The target was the DOMON-like domain-containing protein from Phenylobacterium sp.

Target sequence: MKLAPLTCHPNTPSIITAVEVEMGRPQPAVLALRYRVTDPKRALVIPPAAVGERRDDLWKRTCFEAFICIPGGEAYYELNLSPSTHWAAYRFDSFRAGMADADGIISPRLDWLKTDNGFELRTLTDLSGMAGLPLDAPWRLGLTAVIEDGPDQLSYWALTHPPGVQDFHNAEGWTAEV

Starting binder: DPRLRASTRRVRDTALSILKEQGEEGLAKENAPAYLFAVESFPEEDTPDRRRLAAALREVLAQ

Folding the sequences together gives this model.
Amino acid sequence: MKLAPLTCHPNTPSIITAVEVEMGRPQPAVLALRYRVTDPKRALVIPPAAVGERRDDLWKRTCFEAFICIPGGEAYYELNLSPSTHWAAYRFDSFRAGMADADGIISPRLDWLKTDNGFELRTLTDLSGMAGLPLDAPWRLGLTAVIEDGPDQLSYWALTHPPGVQDFHNAEGWTAEV
Amino acid sequence: DPRLRASTRRVRDTALSILKEQGEEGLAKENAPAYLFAVESFPEEDTPDRRRLAAALREVLAQ
Repeated sequence: MKLAPLTCHPNTPSIITAVEVEMGRPQPAVLALRYRVTDPKRALVIPPAAVGERRDDLWKRTCFEAFICIPGGEAYYELNLSPSTHWAAYRFDSFRAGMADADGIISPRLDWLKTDNGFELRTLTDLSGMAGLPLDAPWRLGLTAVIEDGPDQLSYWALTHPPGVQDFHNAEGWTAEV
Repeated sequence: DPRLRASTRRVRDTALSILKEQGEEGLAKENAPAYLFAVESFPEEDTPDRRRLAAALREVLAQ
């Protein structure tokens, strides 16, 4: 597992102490992600627990995300992974264009845990049904979080924030490989 | 979701097969930290084989 900090976008300050992600690929088609929130003040606003299903609009509340490059073009996948254990998966043809539900997605396994100093989302996603992802080459990833720490108070955390407007779909911010 | 549990079991069973056929040396060629994360994060079954696999993965990581 490879550990990296997520950086809070400077235009969206937060009272959350830190957000980190660990990433791994235990098998050629399997993505493992662990998001950790350091929040000793318990300020994080957590969507209610549910029986995990596919849902849209998860990014409107606290939500963890992964962008997965499809090699050979501009297409990519987006995973939205909620503390509620709801999830979504989308395919885009190019930057914010041609959005559709991702065909062939196998429901991610999610587990949301309270820790001594915050929270943790543990995830395991079988991507074998998702077209265009190589089994014999690295995956290029963007790893991000939407963090709610008060009413209408969202902050945007990413491995890297490219210059300009905040946008997780900007592939210049997809700086991880597994 | 039973499919999620099946995916977790497939990851575990693959690592167990490597351990049985190739020992800790076989596991050392794999992504041991990612296997350990999968085995420990989603423990549908706390079996002797799961505990043995987790111990072997930790031994590999200690080297």

All structures and binding changes here were computed, and none was measured in the lab.

The first step was Y35D, in the binder's third helix. Y35 had lain against target P26 and Q27 and hydrogen bonded to the backbone of P26. Predicted affinity fell, and the variant could not be placed reliably on the target. A short, charged aspartate probably could not replace an aromatic ring resting on a proline.

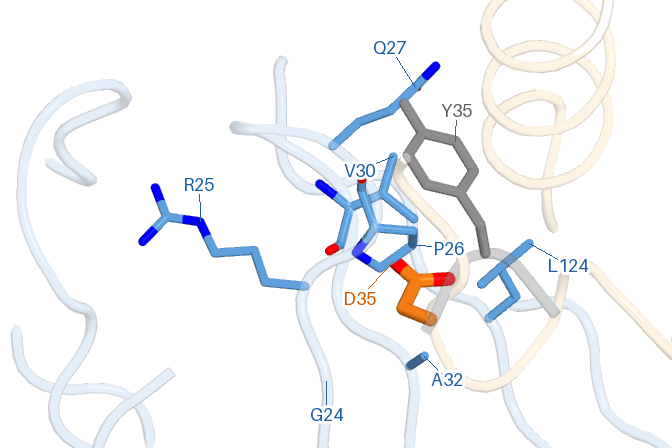
Y35D laid onto the parent's pose near target P26 and Q27, with the old side chain gray, the new one orange and target residues blue. Each close-up shows one of several predicted models, with close polar atoms joined by dashes; only those that persist from model to model count as bonds in the text.

Next came S41D, further along that helix, where the serine had touched target R122. This was a poorer predicted binder, with no dependable placement. An acid might seem well suited to an arginine neighbor, so the contacts left the loss unexplained.

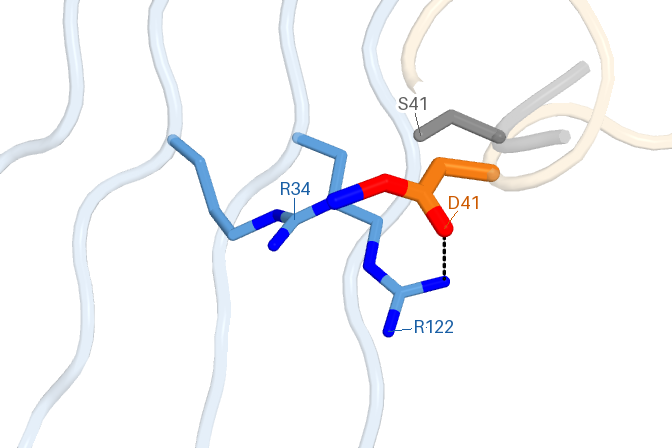
S41D with target R34 and R122.

F37P replaced a binder ring that had contacted target M1, A32, R34 and R122. Predicted affinity dropped, and the binding geometry became uncertain. Losing the broad aromatic surface was a likely cause, and proline, which cannot donate a backbone hydrogen bond, may also have distorted the helix.

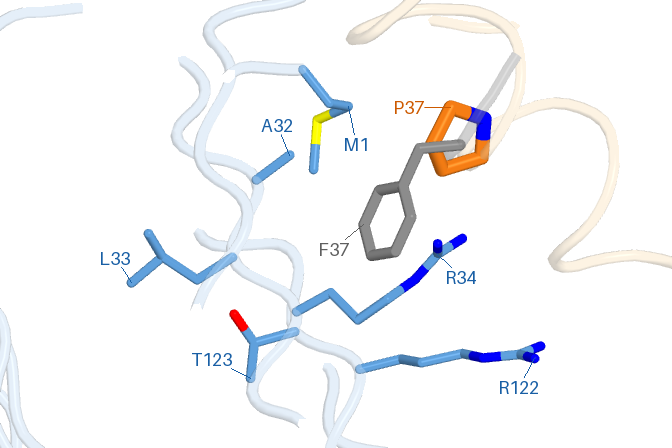
F37P laid onto the parent's pose, near target M1, A32, R34 and R122.

In the binder's first helix, S7F changed a serine that had only grazed target I106 and D126. Predicted affinity rose sharply, and this variant became the parent. The phenylalanine settled against target V30, I106, L124, T125 and D126, while binder Y35 traded its hydrogen bond to P26 for one to Q27. The ring apparently covered a largely hydrophobic patch that serine had been too small to fill.

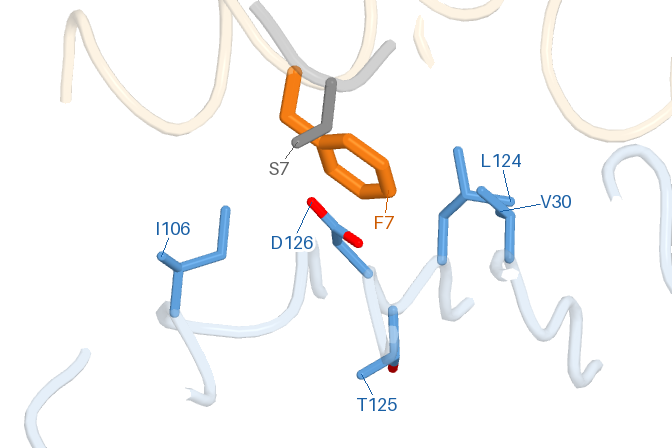
S7F with target V30, I106, L124, T125 and D126.

S41G then removed the binder side chain that had rested against target R122. Predicted affinity held about level, so the parent stayed. The glycine made only glancing contact with target R109, and a few contacts came and went elsewhere. The serine seemed to have contributed little.

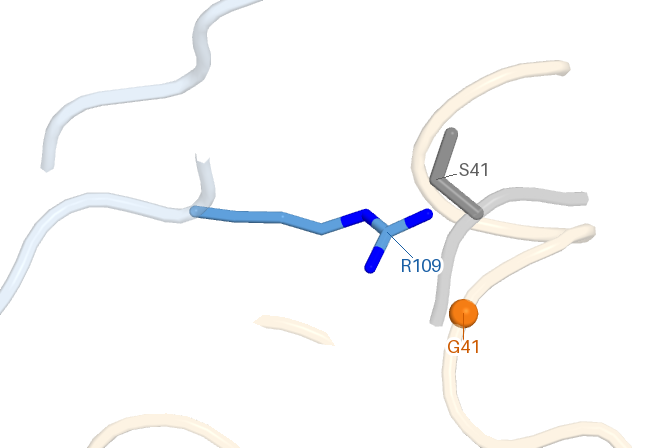
S41G beside target R109, with the old binder laid onto the new pose.

V11Q changed a first-helix valine that had touched target Q27. The result was a much poorer predicted binder, for which no trustworthy arrangement emerged. Glutamine is longer and more polar than valine, and it may have fitted badly where the helix approached the target's loop.

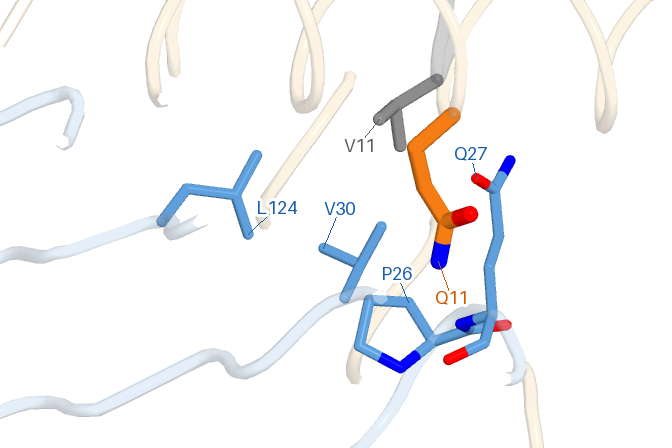
V11Q laid onto the parent's pose, near target P26, Q27, V30 and L124.

With P33W, the change fell on a third-helix proline that had just brushed target M1. Predicted affinity rose, and the variant took over as parent. The tryptophan lay across target E22, A32, L33 and R34 and hydrogen bonded to E22. The binder also shifted on the target, its R10 gaining a backbone hydrogen bond with target Q27. The large indole probably helped by covering strand surface that proline could not reach, though the shift may have contributed too.

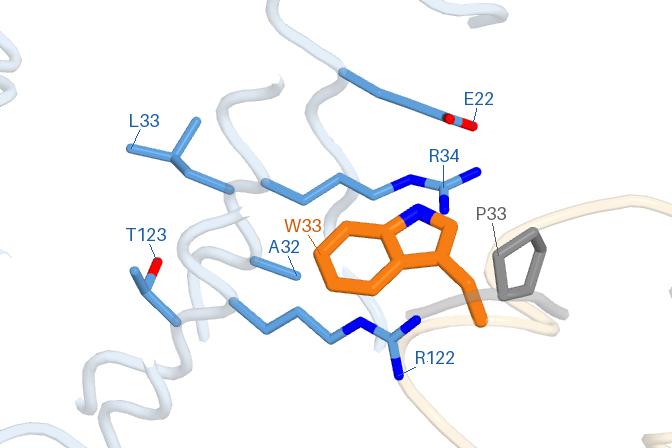
P33W with target E22, A32, L33 and R34, the old binder laid onto the new pose.

W33D exchanged that tryptophan, with its hold on target E22, A32, L33 and R34, for an acid. Predicted affinity fell. The aspartate touched target M1 and formed a salt bridge with R34, but it also sat near the negative charge of E22. One ion pair seemingly could not repay both that repulsion and the lost ring surface.

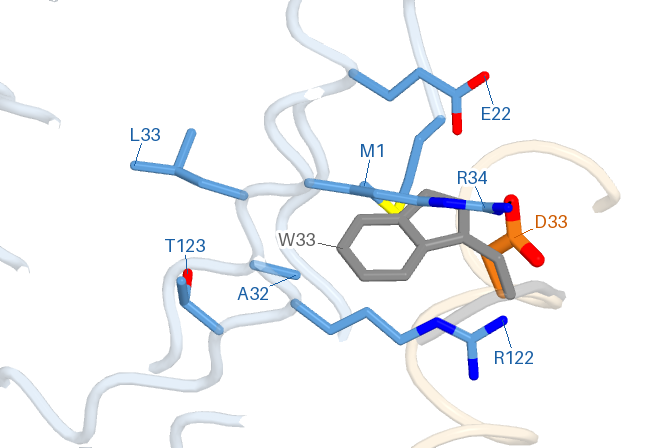
W33D with target M1, E22, A32, L33 and R34.

The next step was S41L. In the current parent, this binder serine had hydrogen bonded to target R109. Predicted affinity was essentially unchanged, and the change was not kept. Leucine leaned on R109 instead, suggesting that a nonpolar contact served about as well as the hydrogen bond.

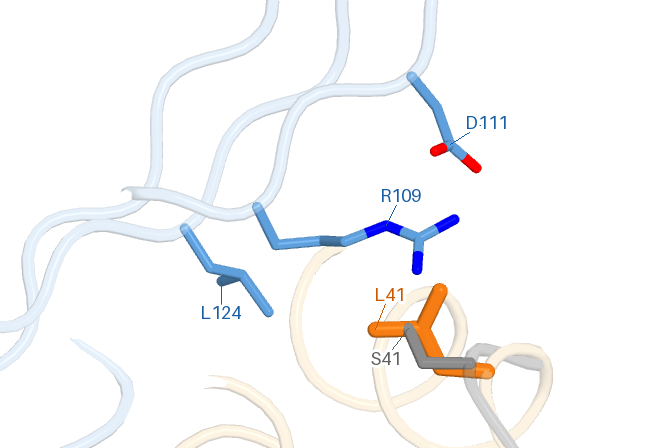
S41L with target R109, D111 and L124.

V11W replaced the binder valine, which by then had nestled among target P26, Q27 and V30. Predicted affinity fell steeply, and the complex could not be modelled with confidence. Tryptophan is largely hydrophobic, so polarity alone was unlikely to explain both this result and the glutamine one. Both side chains are larger than valine, which pointed to a shortage of room.

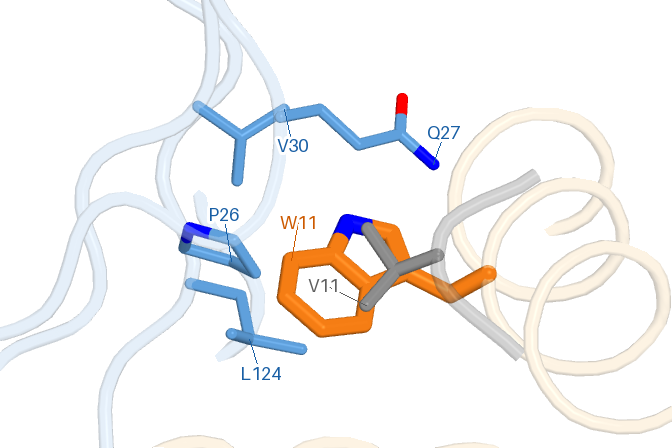
V11W with target P26, Q27, V30 and L124.

F37D changed a binder ring that now spanned target R109, D111, R122, T123 and L124. The variant was a poorer predicted binder. The aspartate made a salt bridge with R109 but came close to the like-charged D111, and binder V11 lost touch with target P26 and V30. As with proline here, giving up the ring's wide coverage probably mattered, this time with charge repulsion added.

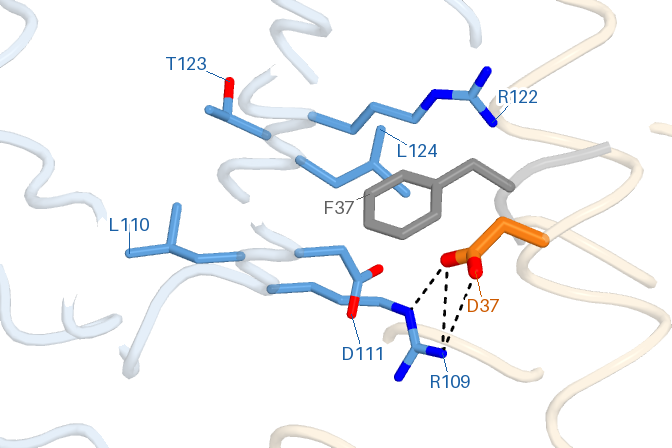
F37D with target R109, D111, R122, T123 and L124.

Back in the first helix, F7N replaced the phenylalanine that had covered target V30, I106, L124, T125 and D126. Predicted affinity declined. Asparagine kept only D126, to which it hydrogen bonded, and binder R10 and N31 lost hydrogen bonds to the target's Q27 and R25. Like the original serine, a small polar residue appeared to leave the hydrophobic patch unfilled.

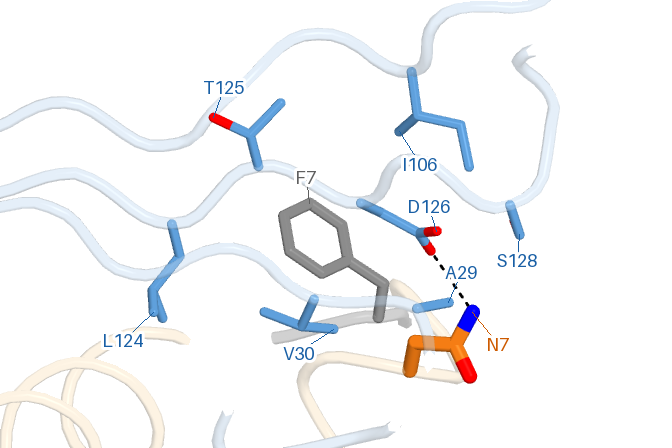
F7N with target V30, I106, L124, T125 and D126.

L4Q, near the binder's N-terminus, changed a leucine that had rested on target P108 and R109. This was a better predicted binder, and it became the parent. Glutamine kept both contacts and added hydrogen bonds to the backbone of target S107 and P108, although binder F7 lost its contact with target V30. Loops often leave backbone groups available, and the amide likely satisfied them in a way leucine could not.

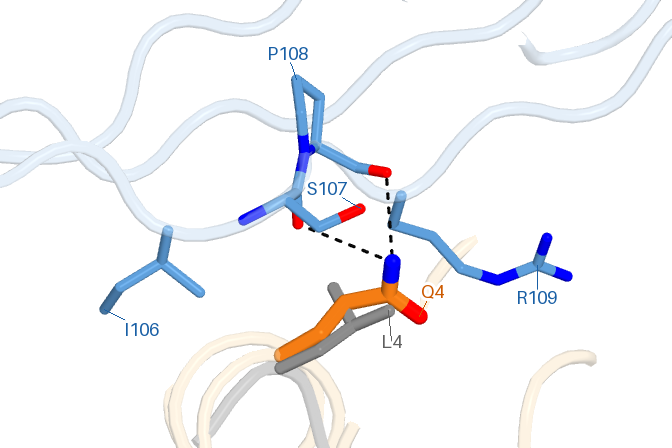
L4Q with target I106, S107, P108 and R109.

R10L removed a binder arginine that had formed a salt bridge with target D126 and a backbone hydrogen bond with Q27. Predicted affinity stayed about the same, and the parent was retained. Leucine sat against Q27, while binder T14 and A34 gained contacts with target Q27 and P26. Either these offset the loss, or the salt bridge had been worth little, as is common on a solvated surface.

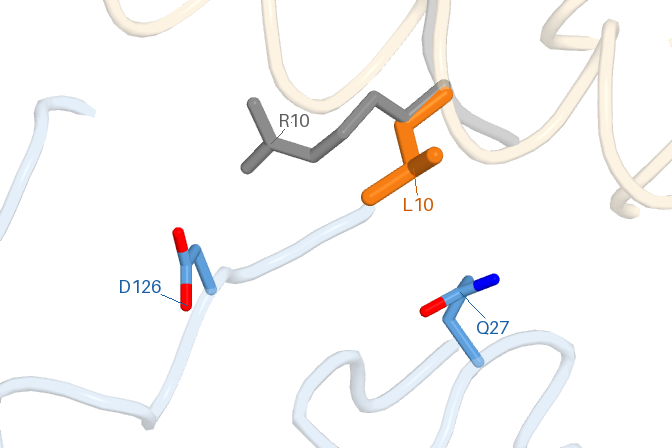
R10L with target Q27 and D126.

S41A trimmed the hydroxyl through which the binder serine had bonded to target R109. Predicted affinity again showed no real change, so the serine stayed. Alanine still touched R109, and binder F37 gained a backbone hydrogen bond with it. Together with glycine and leucine, this suggested a position tolerant of uncharged residues of quite different sizes.

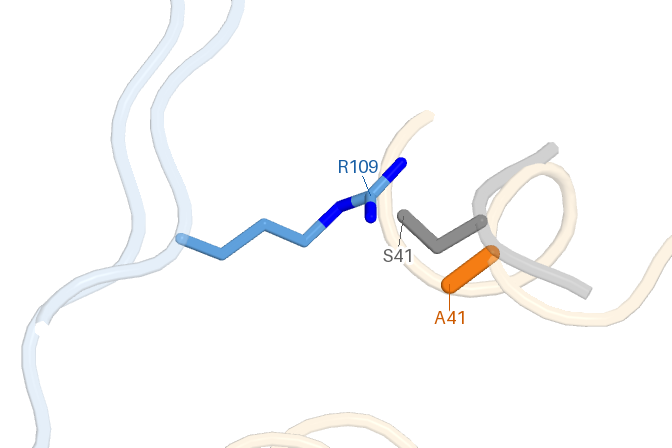
S41A beside target R109.

The best design carried S7F, P33W and L4Q. It was a far better predicted binder than the starting one, and its interface was modelled with confidence.

Final binder: DPRQRAFTRRVRDTALSILKEQGEEGLAKENAWAYLFAVESFPEEDTPDRRRLAAALREVLAQ

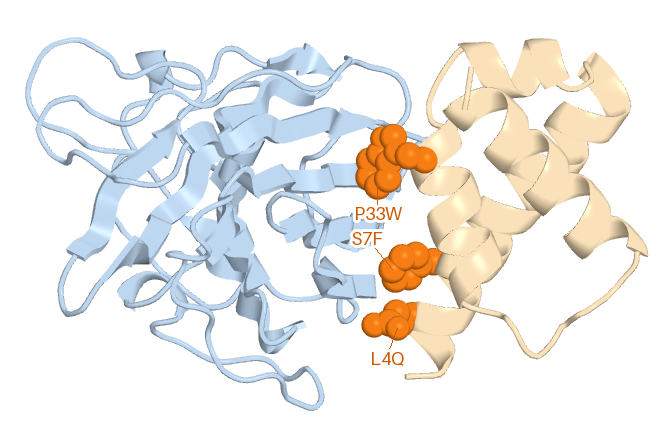
The final complex, with the target pale blue, the binder pale orange and the side chains that differ from the start as orange spheres.

For this target, the predictions favored aromatic rings spread over the strands and neighboring loops: binder F7 on target I106 and L124 to D126, binder W33 on target E22 and A32 to R34, and binder F37 on target R109 to D111 and R122 to L124. They also favored keeping binder Y35 against target P26, a compact valine at binder position 11 beside target P26, Q27 and V30, and a glutamine at binder position 4 to hydrogen bond with the target's S107 and P108 backbone. Binder position 10 accepted arginine or leucine, and position 41 accepted every uncharged residue tried.

The predictions disfavored larger side chains at binder position 11, small polar ones at 7 and proline at 37. Aspartate lowered predicted affinity at 33, 35, 37 and 41, even where it reached a target arginine. At 33 and 37 those arginines had acidic neighbors, and covering the surface with a ring was favored over pairing with a single charge.